How does a small protein grip a patch that is partly greasy, partly polar and built largely from loop? That is the problem posed by our site on an HNH nuclease domain-containing protein from unclassified Aliceevansviridae. Leucines, tyrosines and a proline offer nonpolar surface, but among them lie backbone groups, amides and charges that pay a price when they are taken out of water.

Every structure and binding outcome here is a computer prediction; none has been measured in an experiment.

Here is the target: MYRSFTGKERNKLYHSARWLGFAEAIRVKQLYLCYYCGKPNSKIVDHTVPVEIAPEAKFDRDNVKVVCARCHRFKTDFEHLHYGTGQYSELKPNAERLSAEEVKEELKKIQKKKALNALSMF

And here is our starting minibinder, 71 residues long: MTEEERRYRRIFRLIRAGEASRIQYRALKKLLREFRAQGGGIFPPLRDVDFDMPDDAFFAEMERLRPYLPR

Co-folded model of the target and the binder:
């Protein structure tokens, strides 16, 4: 059941003055660099543990990172499987909460596997 | 090395390669201004830079210093 953090609550959060100021401070501190891959001009401020799982950490500086669009897509797909986030999925509130370094390692595995598959096509 | 140290190494590499954006330069100026205001020591290539200069002047100064920044 999809109850812990609705789309309306998410929209309200991300348009709030508190969030806008908080997110800009994070972007500046990270020099607009993606936490996971280092891509410049990265602007997405993303919760390491999704707000659906950890609503108490939505303004926790240790639970947000600036990320690029590509890493955000991979992380979103990973979270769908790990936490059950996403439309029509069943949330897994008791899933182990991963640190930013643990997520980074998971995304590295995904990137390495994809790169090896690309090489094998030749 | 700390995450902060990694970020500064990364931004200086981007600057040396001519790949840093104007918004990144603006963020760097703000962070260095704040660091100096708190009494922090700044690297010799940047030690005498005026972080209160207008953004365009700072961009030009950083482009001039580009070959002297740490790798």
């Amino acid at each position: 059941m999809y109850r812990s953090f609705t789309g309306k609550e998410r929209n309200k959060l991300y348009h709030s003055a508190r969030w806008l100021g908080f997110a800009e401070a994070i972007r500046v501190k990270q020099l607009y660099l993606c936490y996971y891959c280092g891509k410049p001009n990265s602007k997405i401020v993303d919760h390491t543990v999704p707000v659906e799982i950890a609503p108490e950490a939505k303004f926790d500086r240790d639970n947000v990172k600036v990320v690029c669009a590509r890493c955000h897509r991979f992380k979103t797909d990973f979270e769908h499987l790990h936490y059950g986030t996403g439309q029509y999925s069943e949330l897994k509130p008791n899933a182990e909460r991963l640190s930013a370094e643990e997520v980074k390692e998971e995304l590295k595995k995904i990137q390495k596997k994809k790169a090896l598959n690309a090489l094998s096509m030749f | 090395m700390t995450e902060e140290e990694r970020r500064y190494r990364r931004i200086f590499r981007l600057i040396r390669a001519g790949e840093a954006s104007r918004i990144q330069y603006r963020a760097l100026k703000k962070l260095l201004r704040e660091f100096r205001a708190q009494g922090g020591g700044i690297f010799p290539p940047l030690r005498d830079v005026d972080f209160d200069m207008p953004d365009d002047a700072f961009f030009a100064e950083m482009e001039r210093l580009r070959p002297y920044l740490p790798r």

The binder meets the site mainly through its first two helices. Each trial mutates the running best, which at the outset is this starting design. Both chains have an L31, so I will always say whose I mean.

We begin with I23E. In the binder's second helix, I23 rests against the target's Y32. Predicted binding is far weaker, and the mutation is dropped. No reliable complex emerges, but a reasonable inference is that the tyrosine ring is better served by a hydrocarbon neighbor than by a carboxylate.

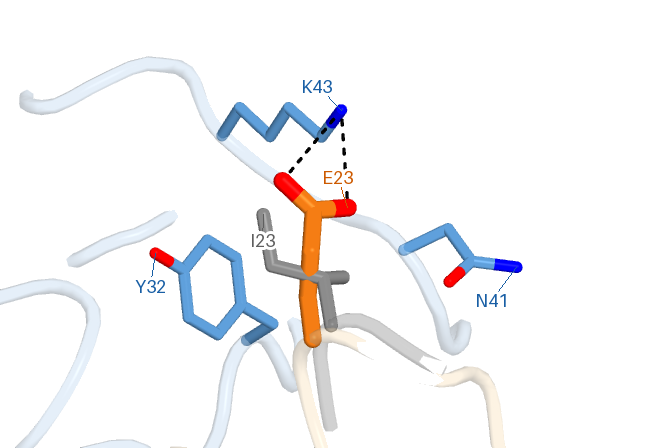
I23E near target Y32, N41 and K43, with the old side chain in gray, the new one in orange and the target's residues in blue. Dashes in these pictures mark polar contacts in a single prediction; only those that persist from model to model count as bonds in the text.

One turn along that helix comes A27I, at an alanine nestled among target V28, L31 and Y32. The variant scores far below the running best. Its position on the target becomes uncertain, probably because a branched side chain needs more room than the methyl group it replaces.

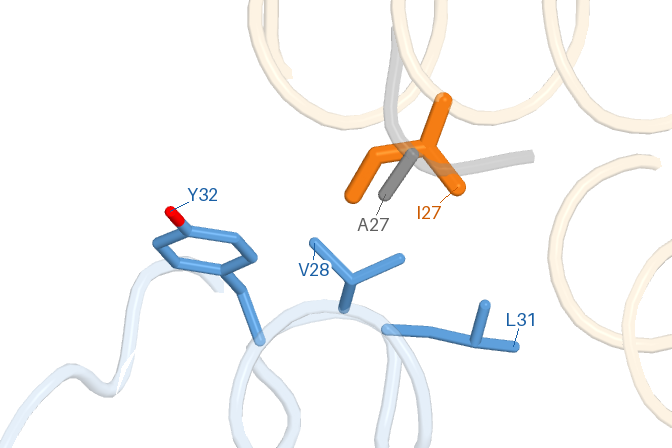
A27I with target V28, L31 and Y32.

Now take I23P, again at the isoleucine that touches target Y32. The calculation strongly disfavors it and cannot place the binder with confidence. Proline has no backbone NH and restricts the chain's geometry, so it may distort the helix as well as give up the isoleucine's contact.

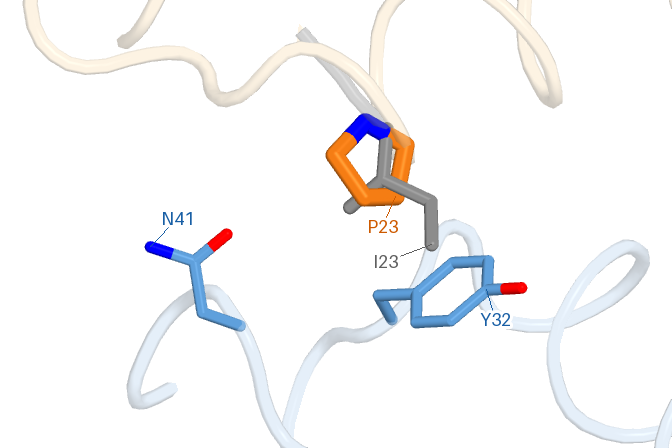
I23P beside target Y32 and N41.

With A27W, an indole replaces the methyl group facing target V28, L31 and Y32. This design underperforms badly in silico, with no dependable bound arrangement. Since both an aliphatic and an aromatic enlargement fare so poorly, a shortage of space is the simplest reading.

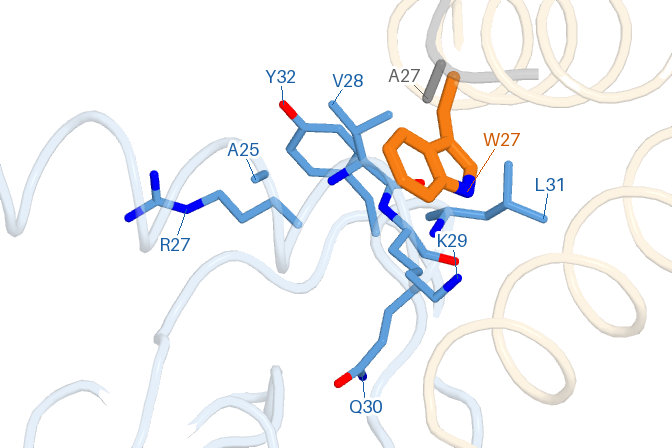
A27W laid onto the earlier design's pose, among target A25, R27, V28, K29, Q30, L31 and Y32.

Let's move to the first helix for E3Q. The binder's E3 lies against target Y35 and forms a salt bridge with target K65. Predicted binding comes out much weaker, leaving no trustworthy interface to inspect. Glutamine keeps roughly the same shape, which suggests that the charge matters. It could act across the interface, or within the binder, since acidic residues tend to stabilize the start of a helix.

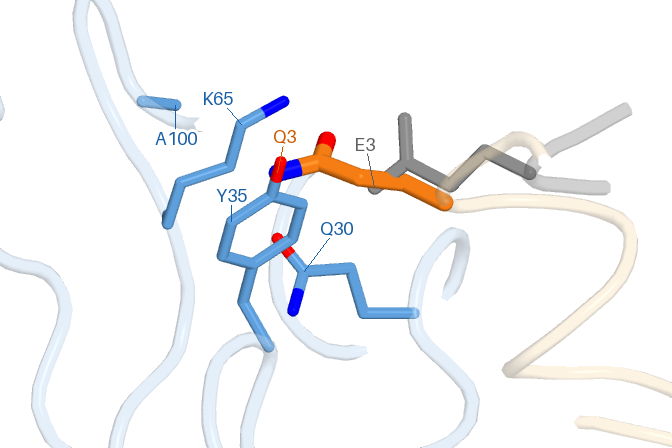
E3Q superimposed on the earlier design's pose, with target Q30, Y35, K65 and A100.

Next is L31Y in the binder's second helix, where the leucine touches V28, K29 and L31 of the target. The result is a score far below the running best, and the docking is unresolved. Tyrosine's long, flat ring and hydroxyl plausibly fit poorly where aliphatic side chains meet.

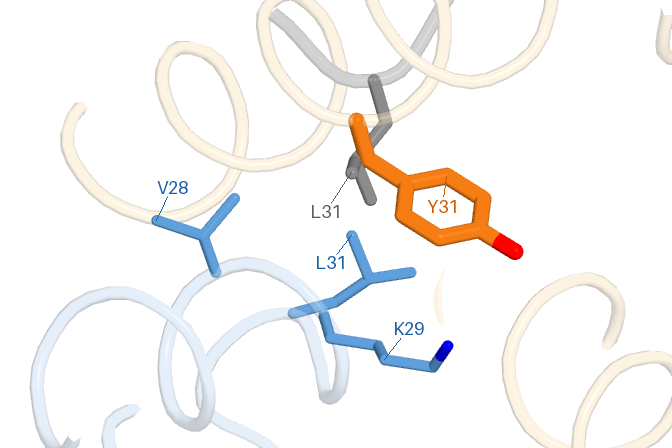
The binder's L31Y opposite target V28, K29 and L31.

In the same helix, Q24E alters a glutamine that hydrogen-bonds to the backbone of target L31 and leans on target P40. The mutation is heavily disfavored by the calculation, which finds no convincing complex. An amide can donate a hydrogen bond to a backbone carbonyl and a carboxylate cannot, so we may have traded that bond for a partly buried charge.

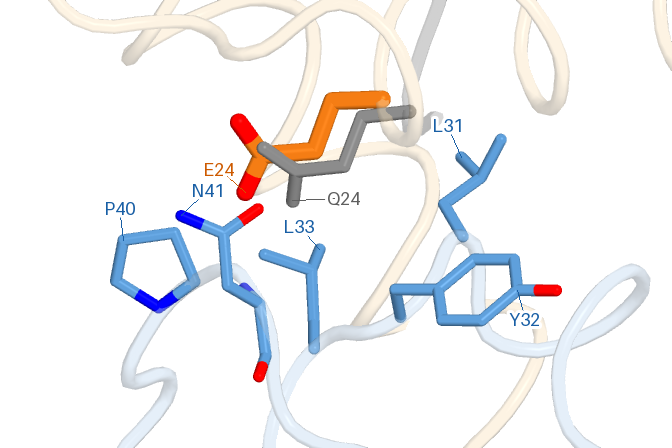
Q24E overlaid on the earlier design's pose, with target L31, Y32, L33, P40 and N41.

E3M puts a flexible, nonpolar side chain in place of the glutamate that meets target Y35 and K65. In silico it underperforms by a wide margin, and the starting design remains the running best. The binder has no well-defined placement. Apparently, offering the tyrosine a greasier neighbor does not replace what glutamate supplies.

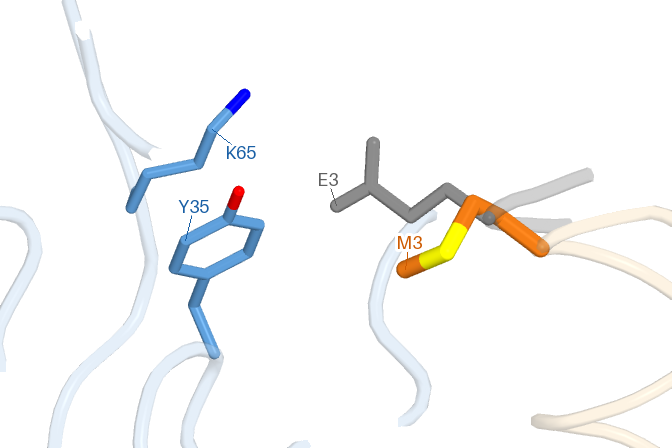
E3M next to target Y35 and K65.

G41K takes us to a binder loop, where the glycine makes no consistent contact with the target. Predicted binding is stronger, and this design becomes the running best. The lysine finds no lasting partner on the target either. Elsewhere, binder E3 loses its salt bridge to target K65 and sits near the like charge of target E101, so that bridge seems dispensable. These contacts do not explain the gain, although replacing glycine could make the loop less floppy.

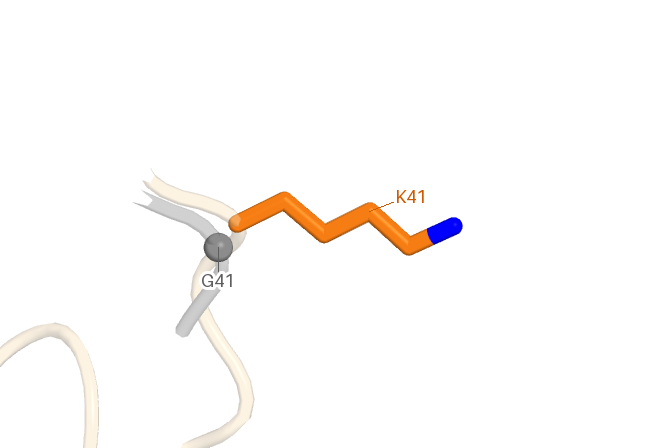
G41K, with no target residue close enough to be drawn.

Carrying G41K forward, we try R7E. This first-helix arginine hydrogen-bonds to the backbone of target K29 and lies along target Q30. The variant falls far below the running best in score, and its binding geometry is uncertain. As at binder position 24, a negative group that cannot donate a hydrogen bond is probably a poor match for the target's backbone.

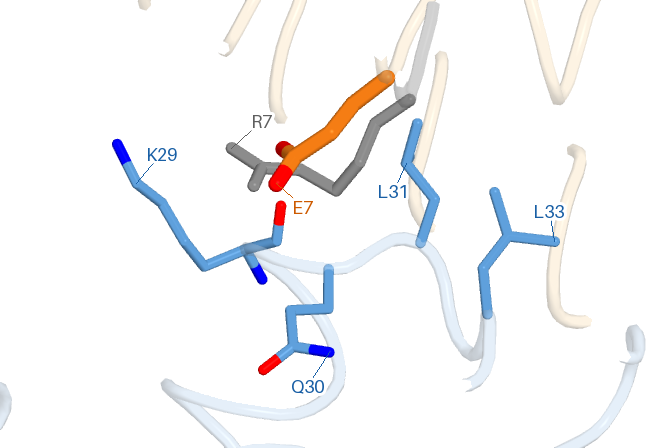
R7E with target K29, Q30, L31 and L33.

What about R7Q, a neutral amide for the arginine that reaches target Q30 and the backbone of target K29? Predicted binding is essentially unchanged, and the running best keeps its arginine. Glutamine reproduces both contacts, while binder R10 goes from hydrogen-bonding with the backbone of target G38 to simply touching that residue. Position 7 therefore seems to need a hydrogen-bond donor more than a positive charge.

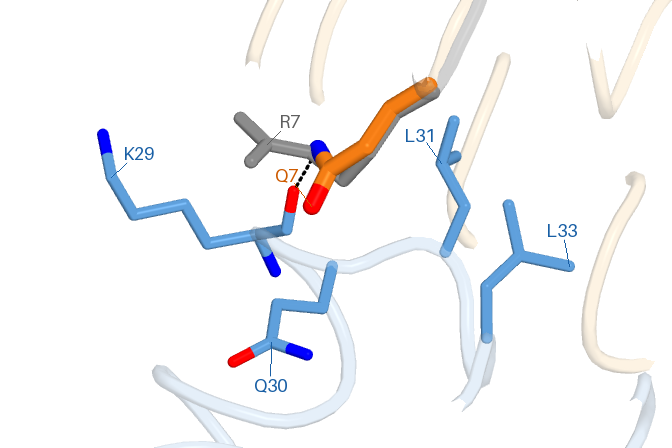
R7Q with target K29, Q30, L31 and L33.

E3F returns us to the glutamate on target Y35, which in the running best is also close to target E101. The calculation disfavors it by a large margin and yields no credible complex. Removing a like-charge neighbor and offering a ring to a tyrosine might sound attractive. Yet amide, thioether and aromatic replacements all fare poorly, pointing to a role for glutamate that its contacts do not fully reveal.

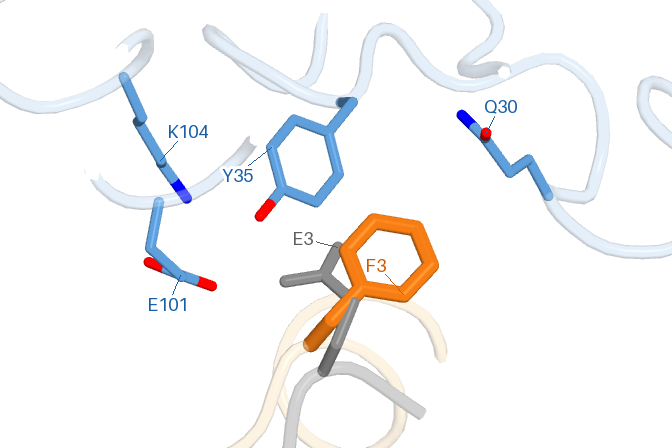
E3F among target Q30, Y35, E101 and K104.

R13E reverses a charge on the first helix, at an arginine with no persistent target contact. It outperforms the running best in silico, so we now carry G41K/R13E. The glutamate also has no regular partner on the target, and the contacts offer no explanation. One possibility is that it eases repulsion within an arginine-rich helix, or between that helix and a positively charged target.

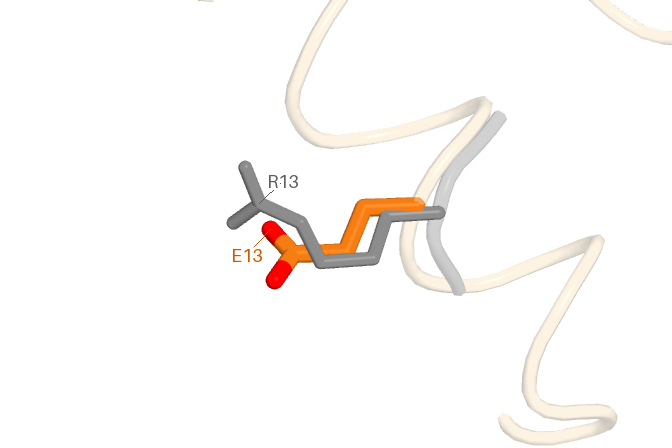
R13E, with no target residue near enough to show.

On this background we try I23E again, at the isoleucine resting on target Y32. Predicted binding is far weaker, and isoleucine stays. This time there is an interface to examine: the glutamate still touches Y32 and forms a salt bridge with target K43. The likely lesson is that a new ion pair need not repay the loss of nonpolar surface and the cost of pulling a charge from water.

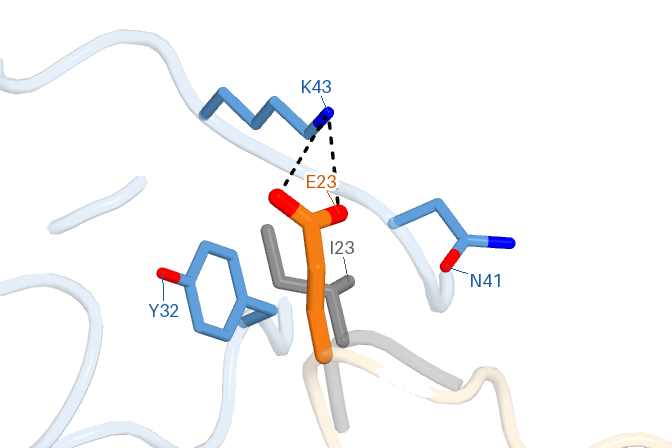
I23E with target Y32, N41 and K43.

F35Y adds a hydroxyl to a second-helix phenylalanine that has no sustained contact with the target. It scores about level with the running best and is not kept. The tyrosine does not engage the target either, so the hydroxyl presumably finds room without contributing much.

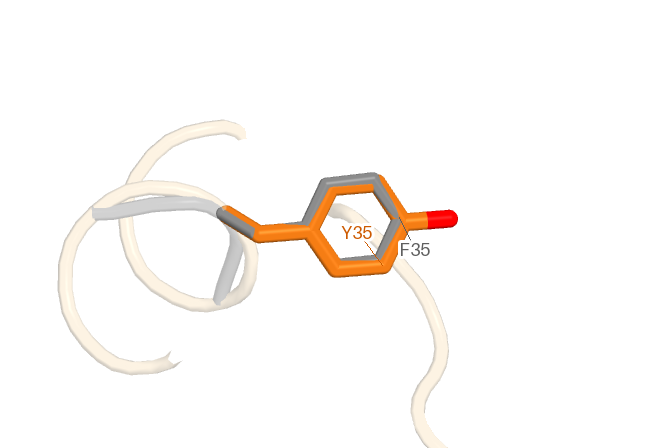
The binder's F35Y, with no target residue within drawing range.

I11V trims one carbon from a first-helix isoleucine that presses on target L31. The variant underperforms in silico, plainly though not drastically, and is set aside. Valine still reaches target L31 and also meets target L33, which binder R7 now touches too, while binder R6 loses a salt bridge to target E101. The smaller side chain may let the helix settle differently, touching new neighbors without fitting better.

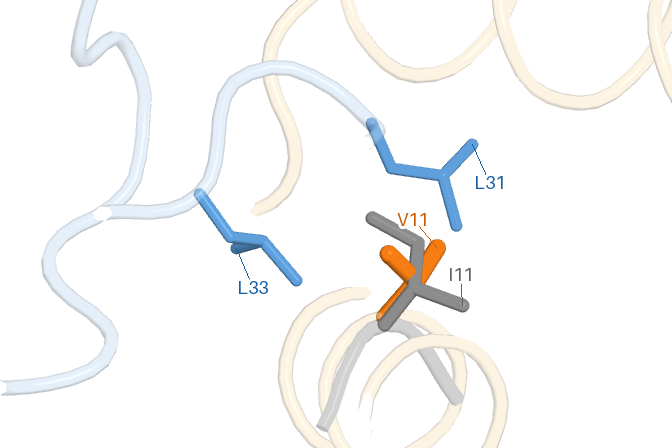
I11V against target L31 and L33.

R10G removes a first-helix side chain that lies on target L33 and hydrogen-bonds to the backbone of target G38. Predicted binding is much weaker, with no clear bound arrangement, and the arginine is retained. Glycine gives up those side-chain interactions and also tends to loosen helices; either effect could be responsible.

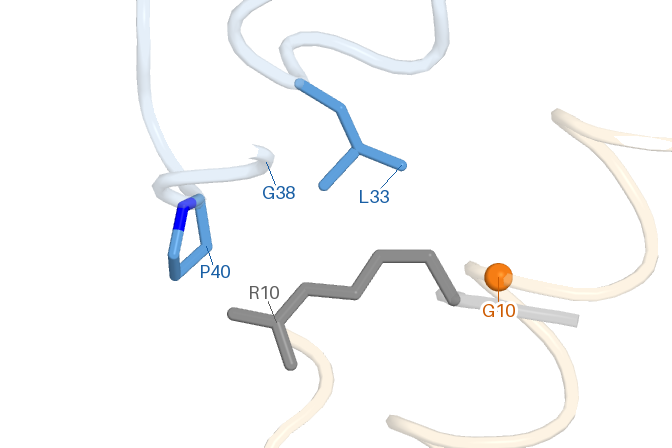
R10G near target L33, G38 and P40.

The best design overall, then, is G41K/R13E. It scores far above the starting design, and its interface is predicted with confidence.

Its sequence is: MTEEERRYRRIFELIRAGEASRIQYRALKKLLREFRAQGGKIFPPLRDVDFDMPDDAFFAEMERLRPYLPR

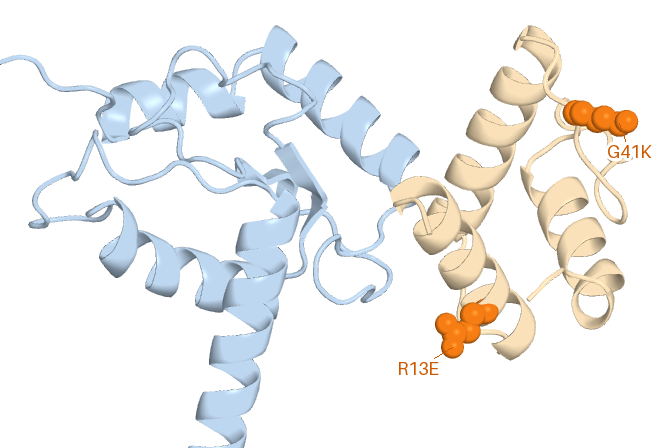
The whole final complex, with the target in pale blue, the binder in pale orange and the side chains changed by G41K/R13E as orange spheres.

So what does this target want from a binder? The predictions favor a close nonpolar fit around the target's L31, supplied by binder Y8, I11, A27, L28 and L31, with binder I23 on target Y32 and binder L14 on target P40. Among the residues tried, they prefer isoleucine at binder positions 11 and 23, a small alanine at 27 and leucine at 31. Binder Y8, L14 and L28 are untested, so their roles rest on modelled contacts alone, as do those of binder R6 and S21, which pair with target E101 and N41 respectively.

Around that core, the predictions favor side chains able to donate hydrogen bonds to the target's backbone: arginine or glutamine at binder position 7, arginine at 10 and glutamine at 24. They also favor keeping glutamate at 3, and the gains come from outside the direct contacts, with glutamate at 13 and lysine at 41. For stronger predicted binding, avoid acids at 7, 23 and 24, extra bulk at 27, tyrosine at 31, a shorter side chain at 11, loss of the charge at 3, and helix-weakening residues such as glycine at 10 or proline at 23.